Tuning a minibinder against ribosome-recycling factor

The target is ribosome-recycling factor, or a portion of it: MSVTSIMDDLKRRMDGAISAFKHELSGLRTGRASASLLEPLTVEAYGSVVPIKQVANISVLEPRMLSVSVWDKTMVGAVERAIRDCGFGLNPIVDGMNLRIPLPELNEERRKELVKIAHQYAEQARVAIRHVRRDGMDNLKKLEKEGEISQDEARSLSEKVQKLTDDAIADIDKILIMKETEIMQV

The starting binder is a 66-residue helical miniprotein: MTKEERRIEHLKKYFEYAKKMVRQGETSQARDYGAEILGLFENAGFSNSELRDKYLDELEKEIEKQ

Predicted complex (target, then binder):
Amino acid sequence: MSVTSIMDDLKRRMDGAISAFKHELSGLRTGRASASLLEPLTVEAYGSVVPIKQVANISVLEPRMLSVSVWDKTMVGAVERAIRDCGFGLNPIVDGMNLRIPLPELNEERRKELVKIAHQYAEQARVAIRHVRRDGMDNLKKLEKEGEISQDEARSLSEKVQKLTDDAIADIDKILIMKETEIMQV
Amino acid sequence: MTKEERRIEHLKKYFEYAKKMVRQGETSQARDYGAEILGLFENAGFSNSELRDKYLDELEKEIEKQ
Repeated sequence: MSVTSIMDDLKRRMDGAISAFKHELSGLRTGRASASLLEPLTVEAYGSVVPIKQVANISVLEPRMLSVSVWDKTMVGAVERAIRDCGFGLNPIVDGMNLRIPLPELNEERRKELVKIAHQYAEQARVAIRHVRRDGMDNLKKLEKEGEISQDEARSLSEKVQKLTDDAIADIDKILIMKETEIMQV
Repeated sequence: MTKEERRIEHLKKYFEYAKKMVRQGETSQARDYGAEILGLFENAGFSNSELRDKYLDELEKEIEKQ
């Protein structure tokens, strides 16, 4: 394996750890609406109980607003009742065959809990980055021992691996701070 | 059925849906969904720390199985 290939592999793996971290953060609640909140609901229709998706289309209208478009005007009342009775404290606003459903904001205690989880994800990502760094350093030591690179080259490349590591950790820290800000904003 | 009993039935149903998401490989989405459900219930005046801890623990155990 060439030196260029090793360095490219390390960068790719560090970028992968950052990408996985970003994905985990995207799952933390910011109070934004999601159609999945209503998907388990059922509605009485045509003499039977059916999933809400069989009588309506659920979409996200705004970050804290869901829209439910009911296909049959005779079902609007039943859909509204199901949403009111689902336990979320939702108050749908009926406009013909459409329902607009404002979601309440997160309280402060819940926001702090989510920030704690975000910090846990950041630490998992930092651990992954340090593992990649260790593998890179071990590979460079191996190449030096085998005579593939000089002692001076191994030292120079080790400094580059450390730089990649430092940059990746800084990126994780920036991403974490941005997410904390988003979670703590009303 | 009382209002509280209905909310407990709903909470159970929603966390079964979250565990289904985990089995389908949607672990991040399941955590977000569980957090949203509990937040919405608290905003609606339903506060039961024992049930919250129970269902969050069950969800994490389901995640560990994956």

At the site, the binder's first helix lies against the target's Pro40, Leu41 and Cys86, while its second meets the target's Arg29, Leu37, Phe88 and Pro104. Nothing here comes from a binding experiment; every structure and outcome is predicted. Each mutant is built on the template, the best design so far, and is carried forward only if it beats it. Mutations are always in the binder.

Q: Binder Ser28 has no steady contact, and Ala44 rests on the target's Phe88. Does S28G/A44L hold the target more tightly?

A: Seemingly not; its predicted grip loosens, and no reliable pose emerges. Glycine may weaken the helix, or leucine may crowd the target's Phe88.

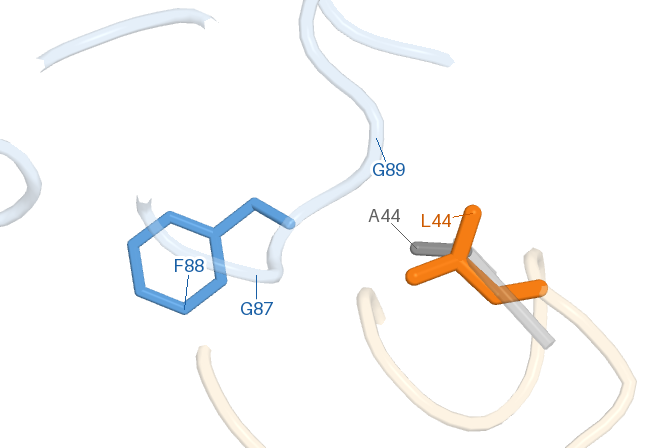
A44L near target Gly87, Phe88 and Gly89, with the old side chain gray, the new one orange and the target blue. Throughout, dashed lines are the polar contacts of just the one model drawn; only those that persist from model to model count as bonds in the text.

Q: Binder Glu36 forms a salt bridge with the target's Arg29. Where does E36D stand against the template?

A: Behind it in predicted binding, with no trustworthy pose. Aspartate keeps the charge but is a carbon shorter, so it may lack the reach.

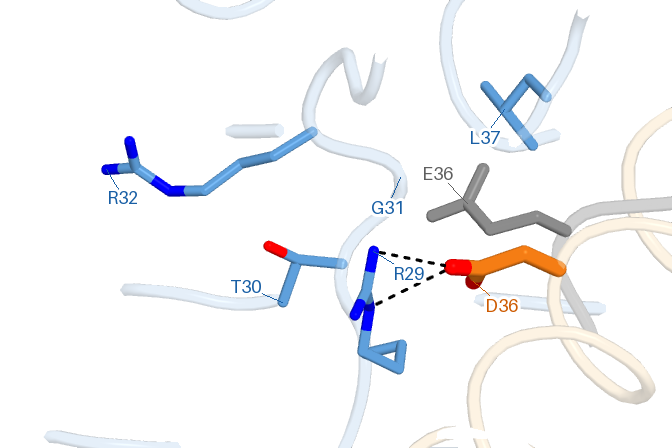
E36D near target Arg29, Arg32 and Leu37.

Q: Binder Leu40 nestles among the target's Leu37, Phe88 and Pro104. Would L40K make a poorer binder?

A: Yes, a poorer one is predicted, and its placement is uncertain. Burying a charge in this greasy patch is probably costly.

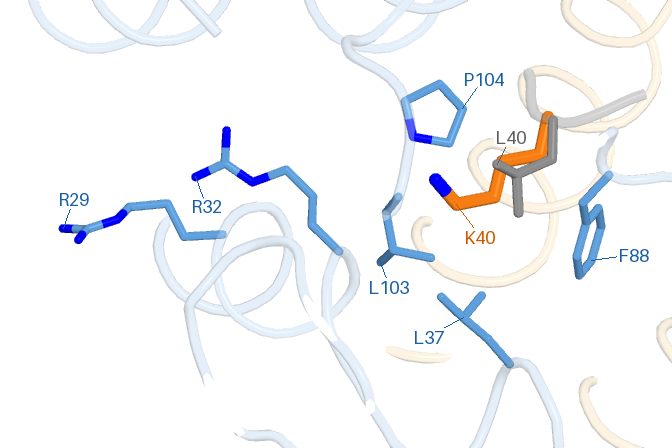
L40K near target Leu37, Phe88 and Pro104.

Q: Binder Ala35 and Glu36 both touch the target's Arg29. Does A35D/E36Q tighten the hold?

A: Apparently not; the modelled hold weakens, without a clear pose. Glutamine cannot make the salt bridge and aspartate suits helices poorly, so either could be responsible.

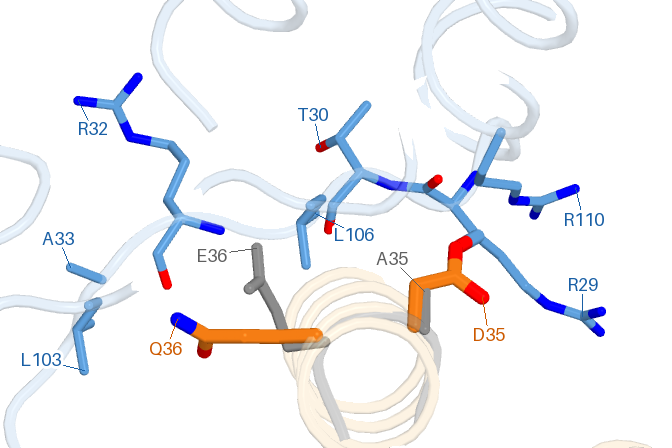
A35D/E36Q near target Arg29, Arg32 and Arg110.

Q: Binder Asp32 only grazes the target's Gly27 and Leu28, while Leu40 fills the greasy patch. How does D32S/L40W compare?

A: It is predicted to be about level, so the template stays. Ser32 hydrogen-bonds to the backbone of target Gly27, and Trp40 keeps leucine's partners while adding target Gly31 and Leu103. The patch seems to accept a larger hydrophobe, though extra contacts bring no net gain.

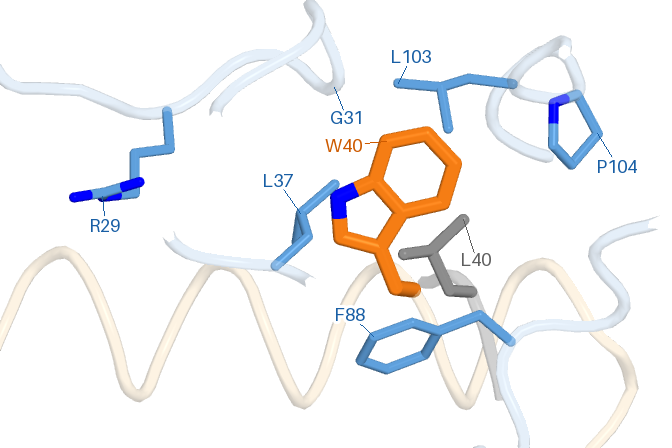
L40W near target Gly31, Leu37, Phe88, Leu103 and Pro104.

Q: In the third helix, binder Arg52 sits near the target's like-charged Arg110, and Leu56 has no lasting contact. Would R52M/L56M bind more poorly?

A: No, predicted binding is about as good as before. Neither methionine engages the target steadily, and the repulsion removed was probably minor.

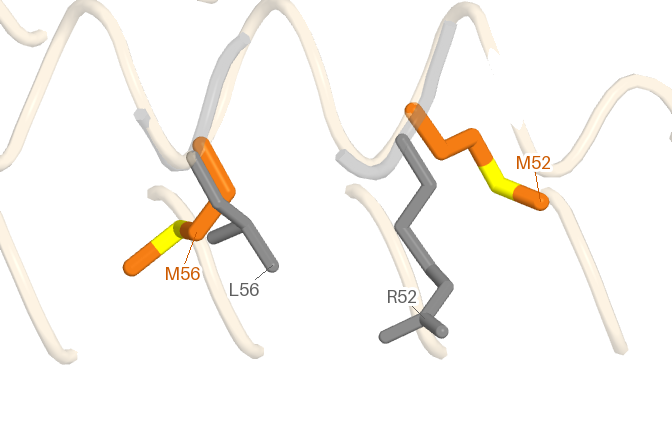
R52M/L56M, with the old binder laid onto the new pose and no target residue close enough to draw.

Q: Binder Arg31 makes no steady contact, and Ala35 touches the target's Arg29. Does R31W/A35W grip harder?

A: Seemingly not; the computed grip slackens, and no convincing pose appears. Two bulky rings may be more than this face can fit.

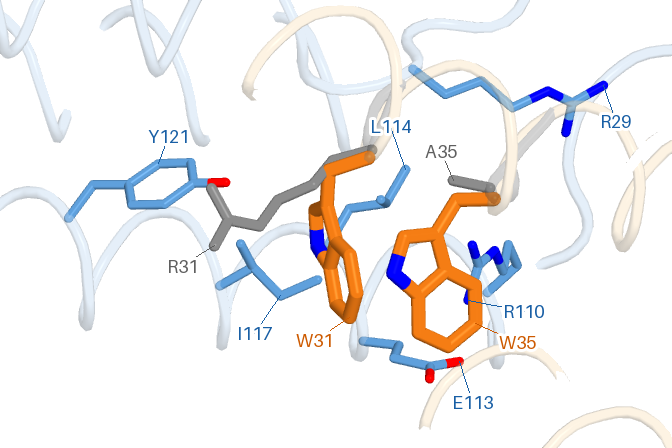
R31W/A35W laid onto the earlier design's pose, near target Arg29, Arg110, Leu114 and Tyr121.

Q: Binder Tyr14 lies on the target's Pro40, Leu41 and Phe88 and hydrogen-bonds to its Cys86 backbone. Where does Y14I land?

A: Behind the template in the prediction, with no dependable pose. Isoleucine is hydrophobic but lacks the ring and hydroxyl that probably anchor this helix.

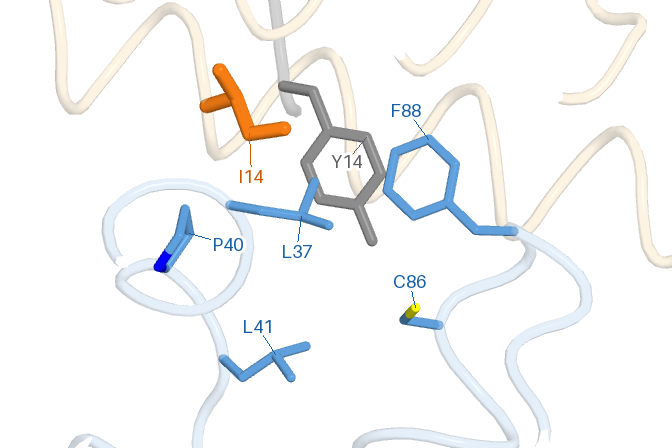
Y14I near target Pro40, Leu41, Cys86 and Phe88.

Q: Binder Arg31 still has no regular partner. Would R31Y alone make a poorer binder?

A: Yes, according to the prediction, which settles on no firm pose. Both aromatics tried here appear in weaker mutants, but the contacts do not explain why.

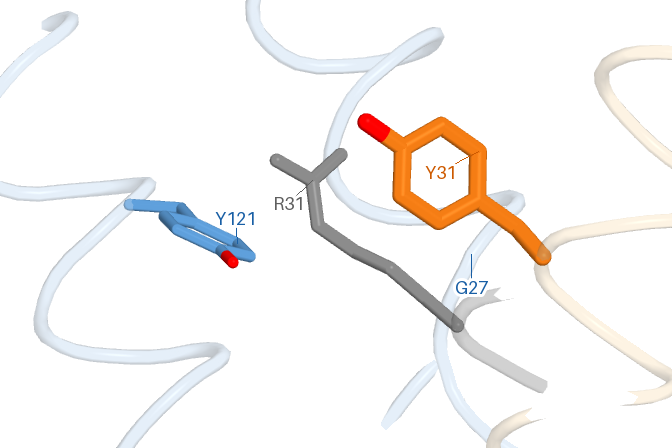
R31Y near target Gly27 and Tyr121.

Q: Binder Ala35 offers just a methyl group to the target's Arg29. Does A35I hold on more tightly?

A: Seemingly yes, by a large predicted margin, and it becomes the template. Ile35 sits against the target's Arg110, Glu113 and Leu114. Binder Ser28 now reaches target Glu24 and Gly27, while Glu36 loses its salt bridge to target Arg29. A medium-sized hydrophobe probably seats the second helix better, fitting against the target's leucine and the carbon stems of its charged neighbors.

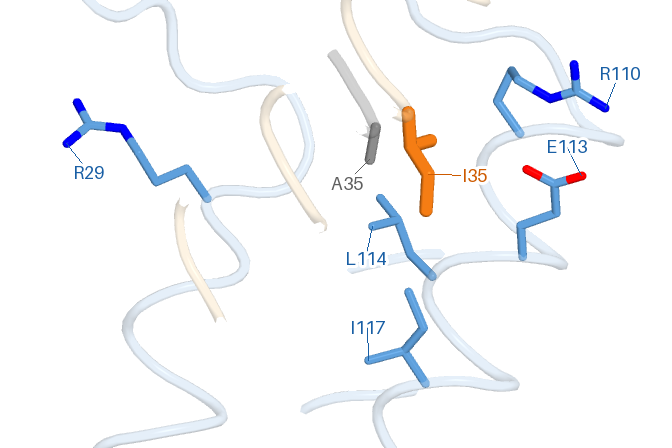
A35I near target Arg29, Arg110, Glu113, Leu114 and Ile117.

Q: Binder Ser28 now touches the target's Gly27 and hydrogen-bonds to its Tyr121 and Glu24 backbone. Where does S28N stand?

A: Far behind the new template in predicted binding. Asn28 keeps target Tyr121 but loses Glu24 and Gly27, suggesting that serine's small hydroxyl fits a tight space.

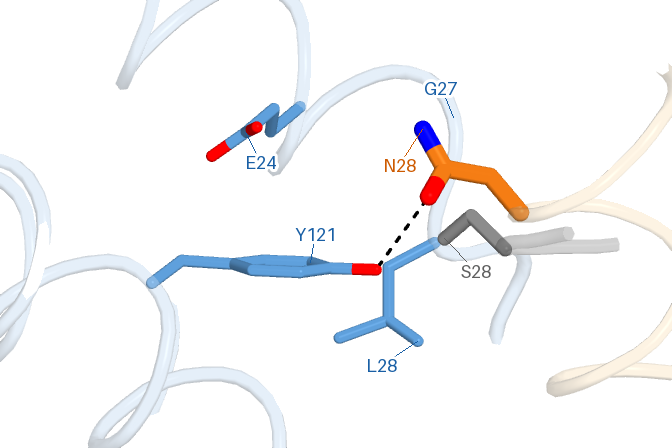
S28N near target Glu24, Gly27 and Tyr121.

Q: Binder Ile37 and Ala44 both lean on the target's Phe88. Would I37Y/A44M bind more poorly?

A: Yes, far more poorly in the prediction, with no credible pose. Both side chains grow, so crowding around the target's Phe88 is plausible, though neither can be singled out.

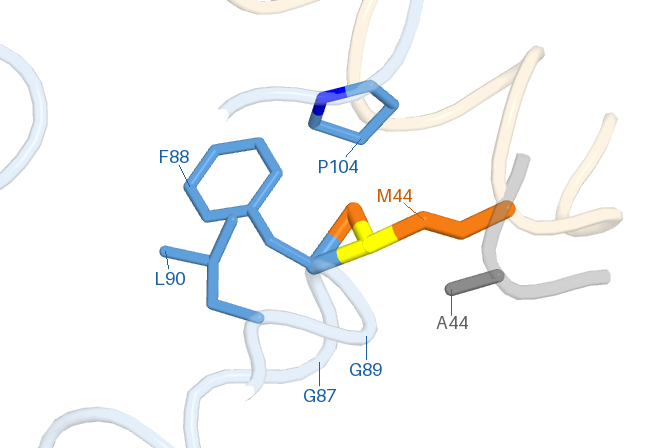
A44M near target Gly87, Phe88 and Pro104.

Q: Binder Gln29 touches the target's Gly27, and Glu36 now pairs with its Arg64. Does Q29E/E36L strengthen the grip?

A: It seems so; the predicted gain is large, and both mutations join A35I in the template. Glu29 still touches target Gly27, while Leu36 trades the salt bridge for contact with target Leu37. With the helix reseated, position 36 may prefer a hydrophobe, but the two mutations share the credit.

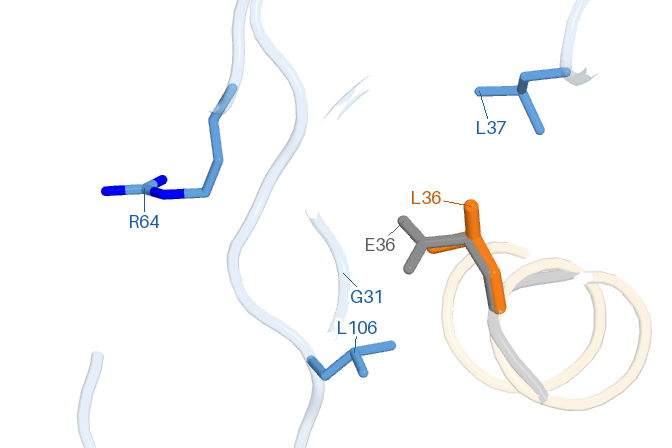
E36L near target Gly31, Leu37, Arg64 and Leu106.

Q: Binder Tyr14 retains its contacts with the target's Pro40, Leu41, Phe88 and Cys86 backbone. How does Y14H compare?

A: It falls behind in computed binding. His14 touches target Leu37, Pro40 and Phe88 but misses Leu41 and the hydrogen bond. A ring alone seems insufficient without tyrosine's reach.

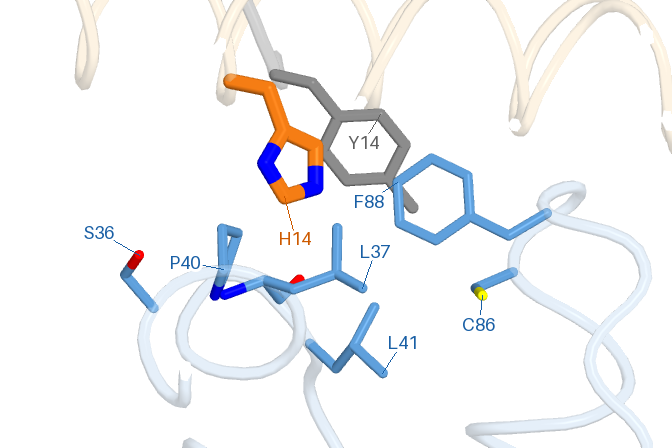
Y14H near target Leu37, Pro40, Leu41, Cys86 and Phe88.

Q: Binder Phe41 covers the target's Gly87 and Phe88. Would F41W make a poorer binder?

A: Yes, a much poorer one is predicted. Trp41 hardly meets either residue, and binder Tyr14 loses target Leu41 and the Cys86 hydrogen bond. The larger ring probably fits badly and disturbs its neighbor.

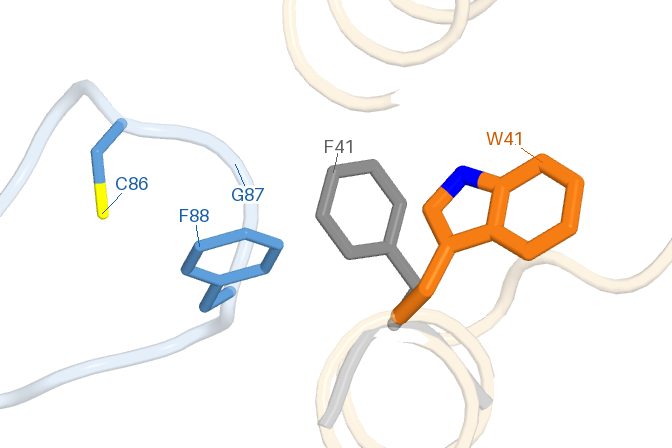
F41W near target Cys86, Gly87 and Phe88.

Q: Binder Asn43 hydrogen-bonds to the backbone of the target's Glu105. Does N43Q hold on better?

A: Seemingly not; the modelled grip loosens. Gln43 keeps that bond and touches target Pro104, but binder Glu42 loses a hydrogen bond to target Asn107 and contact with Arg110. The extra carbon may shift this end of the helix.

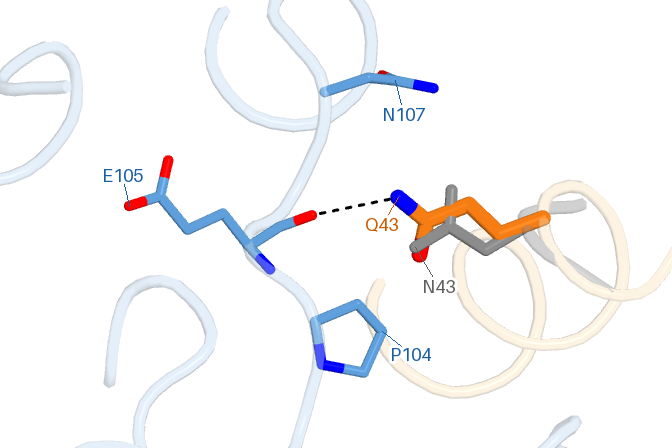
N43Q near target Pro104, Glu105 and Asn107.

Q: Binder His10 lies on the target's Cys86 and hydrogen-bonds to its backbone. Binder Asp32 now touches target Leu28 and Arg29, bonding to the Arg29 and Thr30 backbones. Where does H10S/D32S stand?

A: Far behind, by prediction. Ser10 keeps the hydrogen bond but not the packing, Ser32 loses the bond to target Thr30, and binder Tyr14 loses its bond to target Cys86. Any of these losses could contribute.

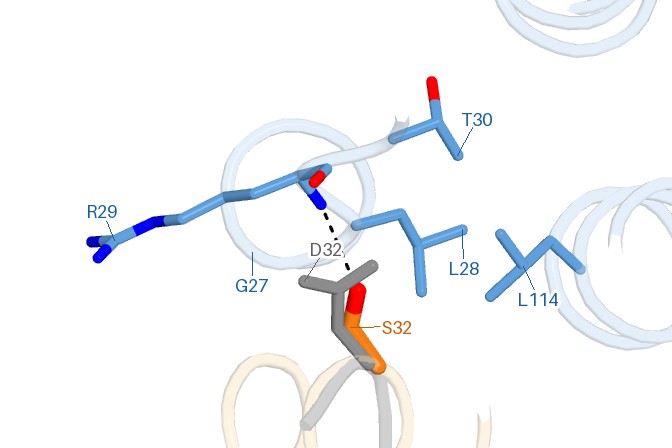
D32S from H10S/D32S, near target Leu28, Arg29 and Thr30.

Q: Binder Asp32 holds that same target loop, while Gly39 just brushes the target's Leu106, Asn107 and Arg110. Would D32S/G39S bind more poorly?

A: Yes, predicted binding drops sharply. Ser39 gains packing and hydrogen bonds to target Asn107, yet Ser32 again loses target Thr30. Aspartate may matter now that it engages the loop, unlike in the starting design, but D32S is never tested alone and Ser39 could crowd the interface.

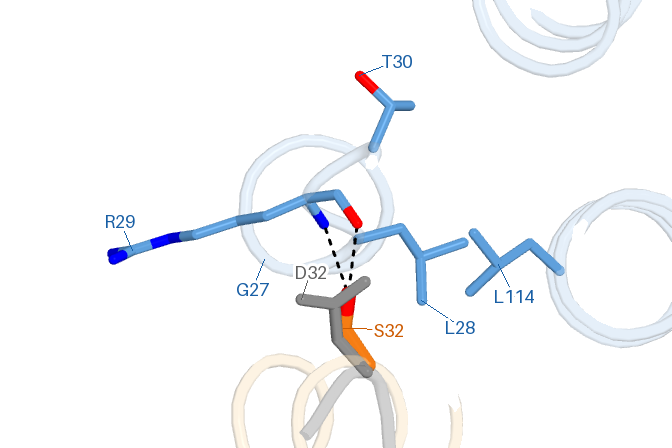
D32S from D32S/G39S, near target Leu28, Arg29 and Thr30.

The best design overall is Q29E/A35I/E36L, with a confidently modelled interface and far better predicted binding than the start: MTKEERRIEHLKKYFEYAKKMVRQGETSEARDYGILILGLFENAGFSNSELRDKYLDELEKEIEKQ

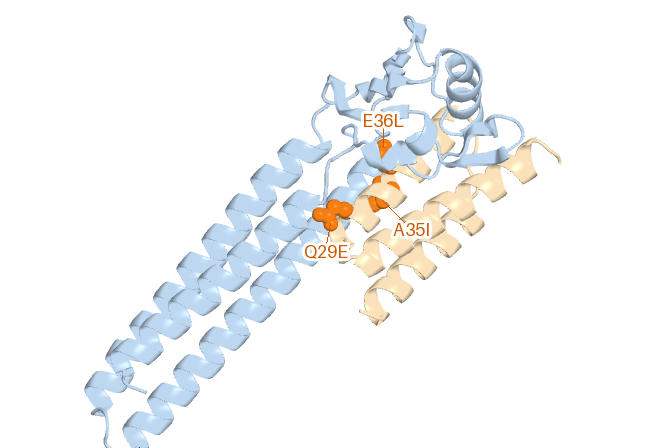
The final complex, with the target pale blue, the binder pale orange and the mutated side chains as orange spheres.

So what does this target want? The predictions favor a well-fitted hydrophobic center. Binder Tyr14, Ile37, Leu40 and Phe41 gather around the target's Phe88, with Tyr14 also bonding to its Cys86 backbone. Ile35 against the target's Arg110, Glu113 and Leu114 gives the clearest single gain. Once it is present, leucine at 36 beside target Leu37 is favored, at least together with Glu29.

Around that center, the predictions favor short polar side chains that reach the target's backbone: binder Ser28 to Glu24, Asn43 to Glu105 and, less certainly, Asp32 to Arg29 and Thr30. They disfavor lysine at binder position 40, isoleucine or histidine at 14, tryptophan at 41, and lengthening 28 or 43. Aromatics at 31 and extra bulk at 35, 37 or 44 beyond the final residues also look risky, though that evidence comes mostly from paired mutations.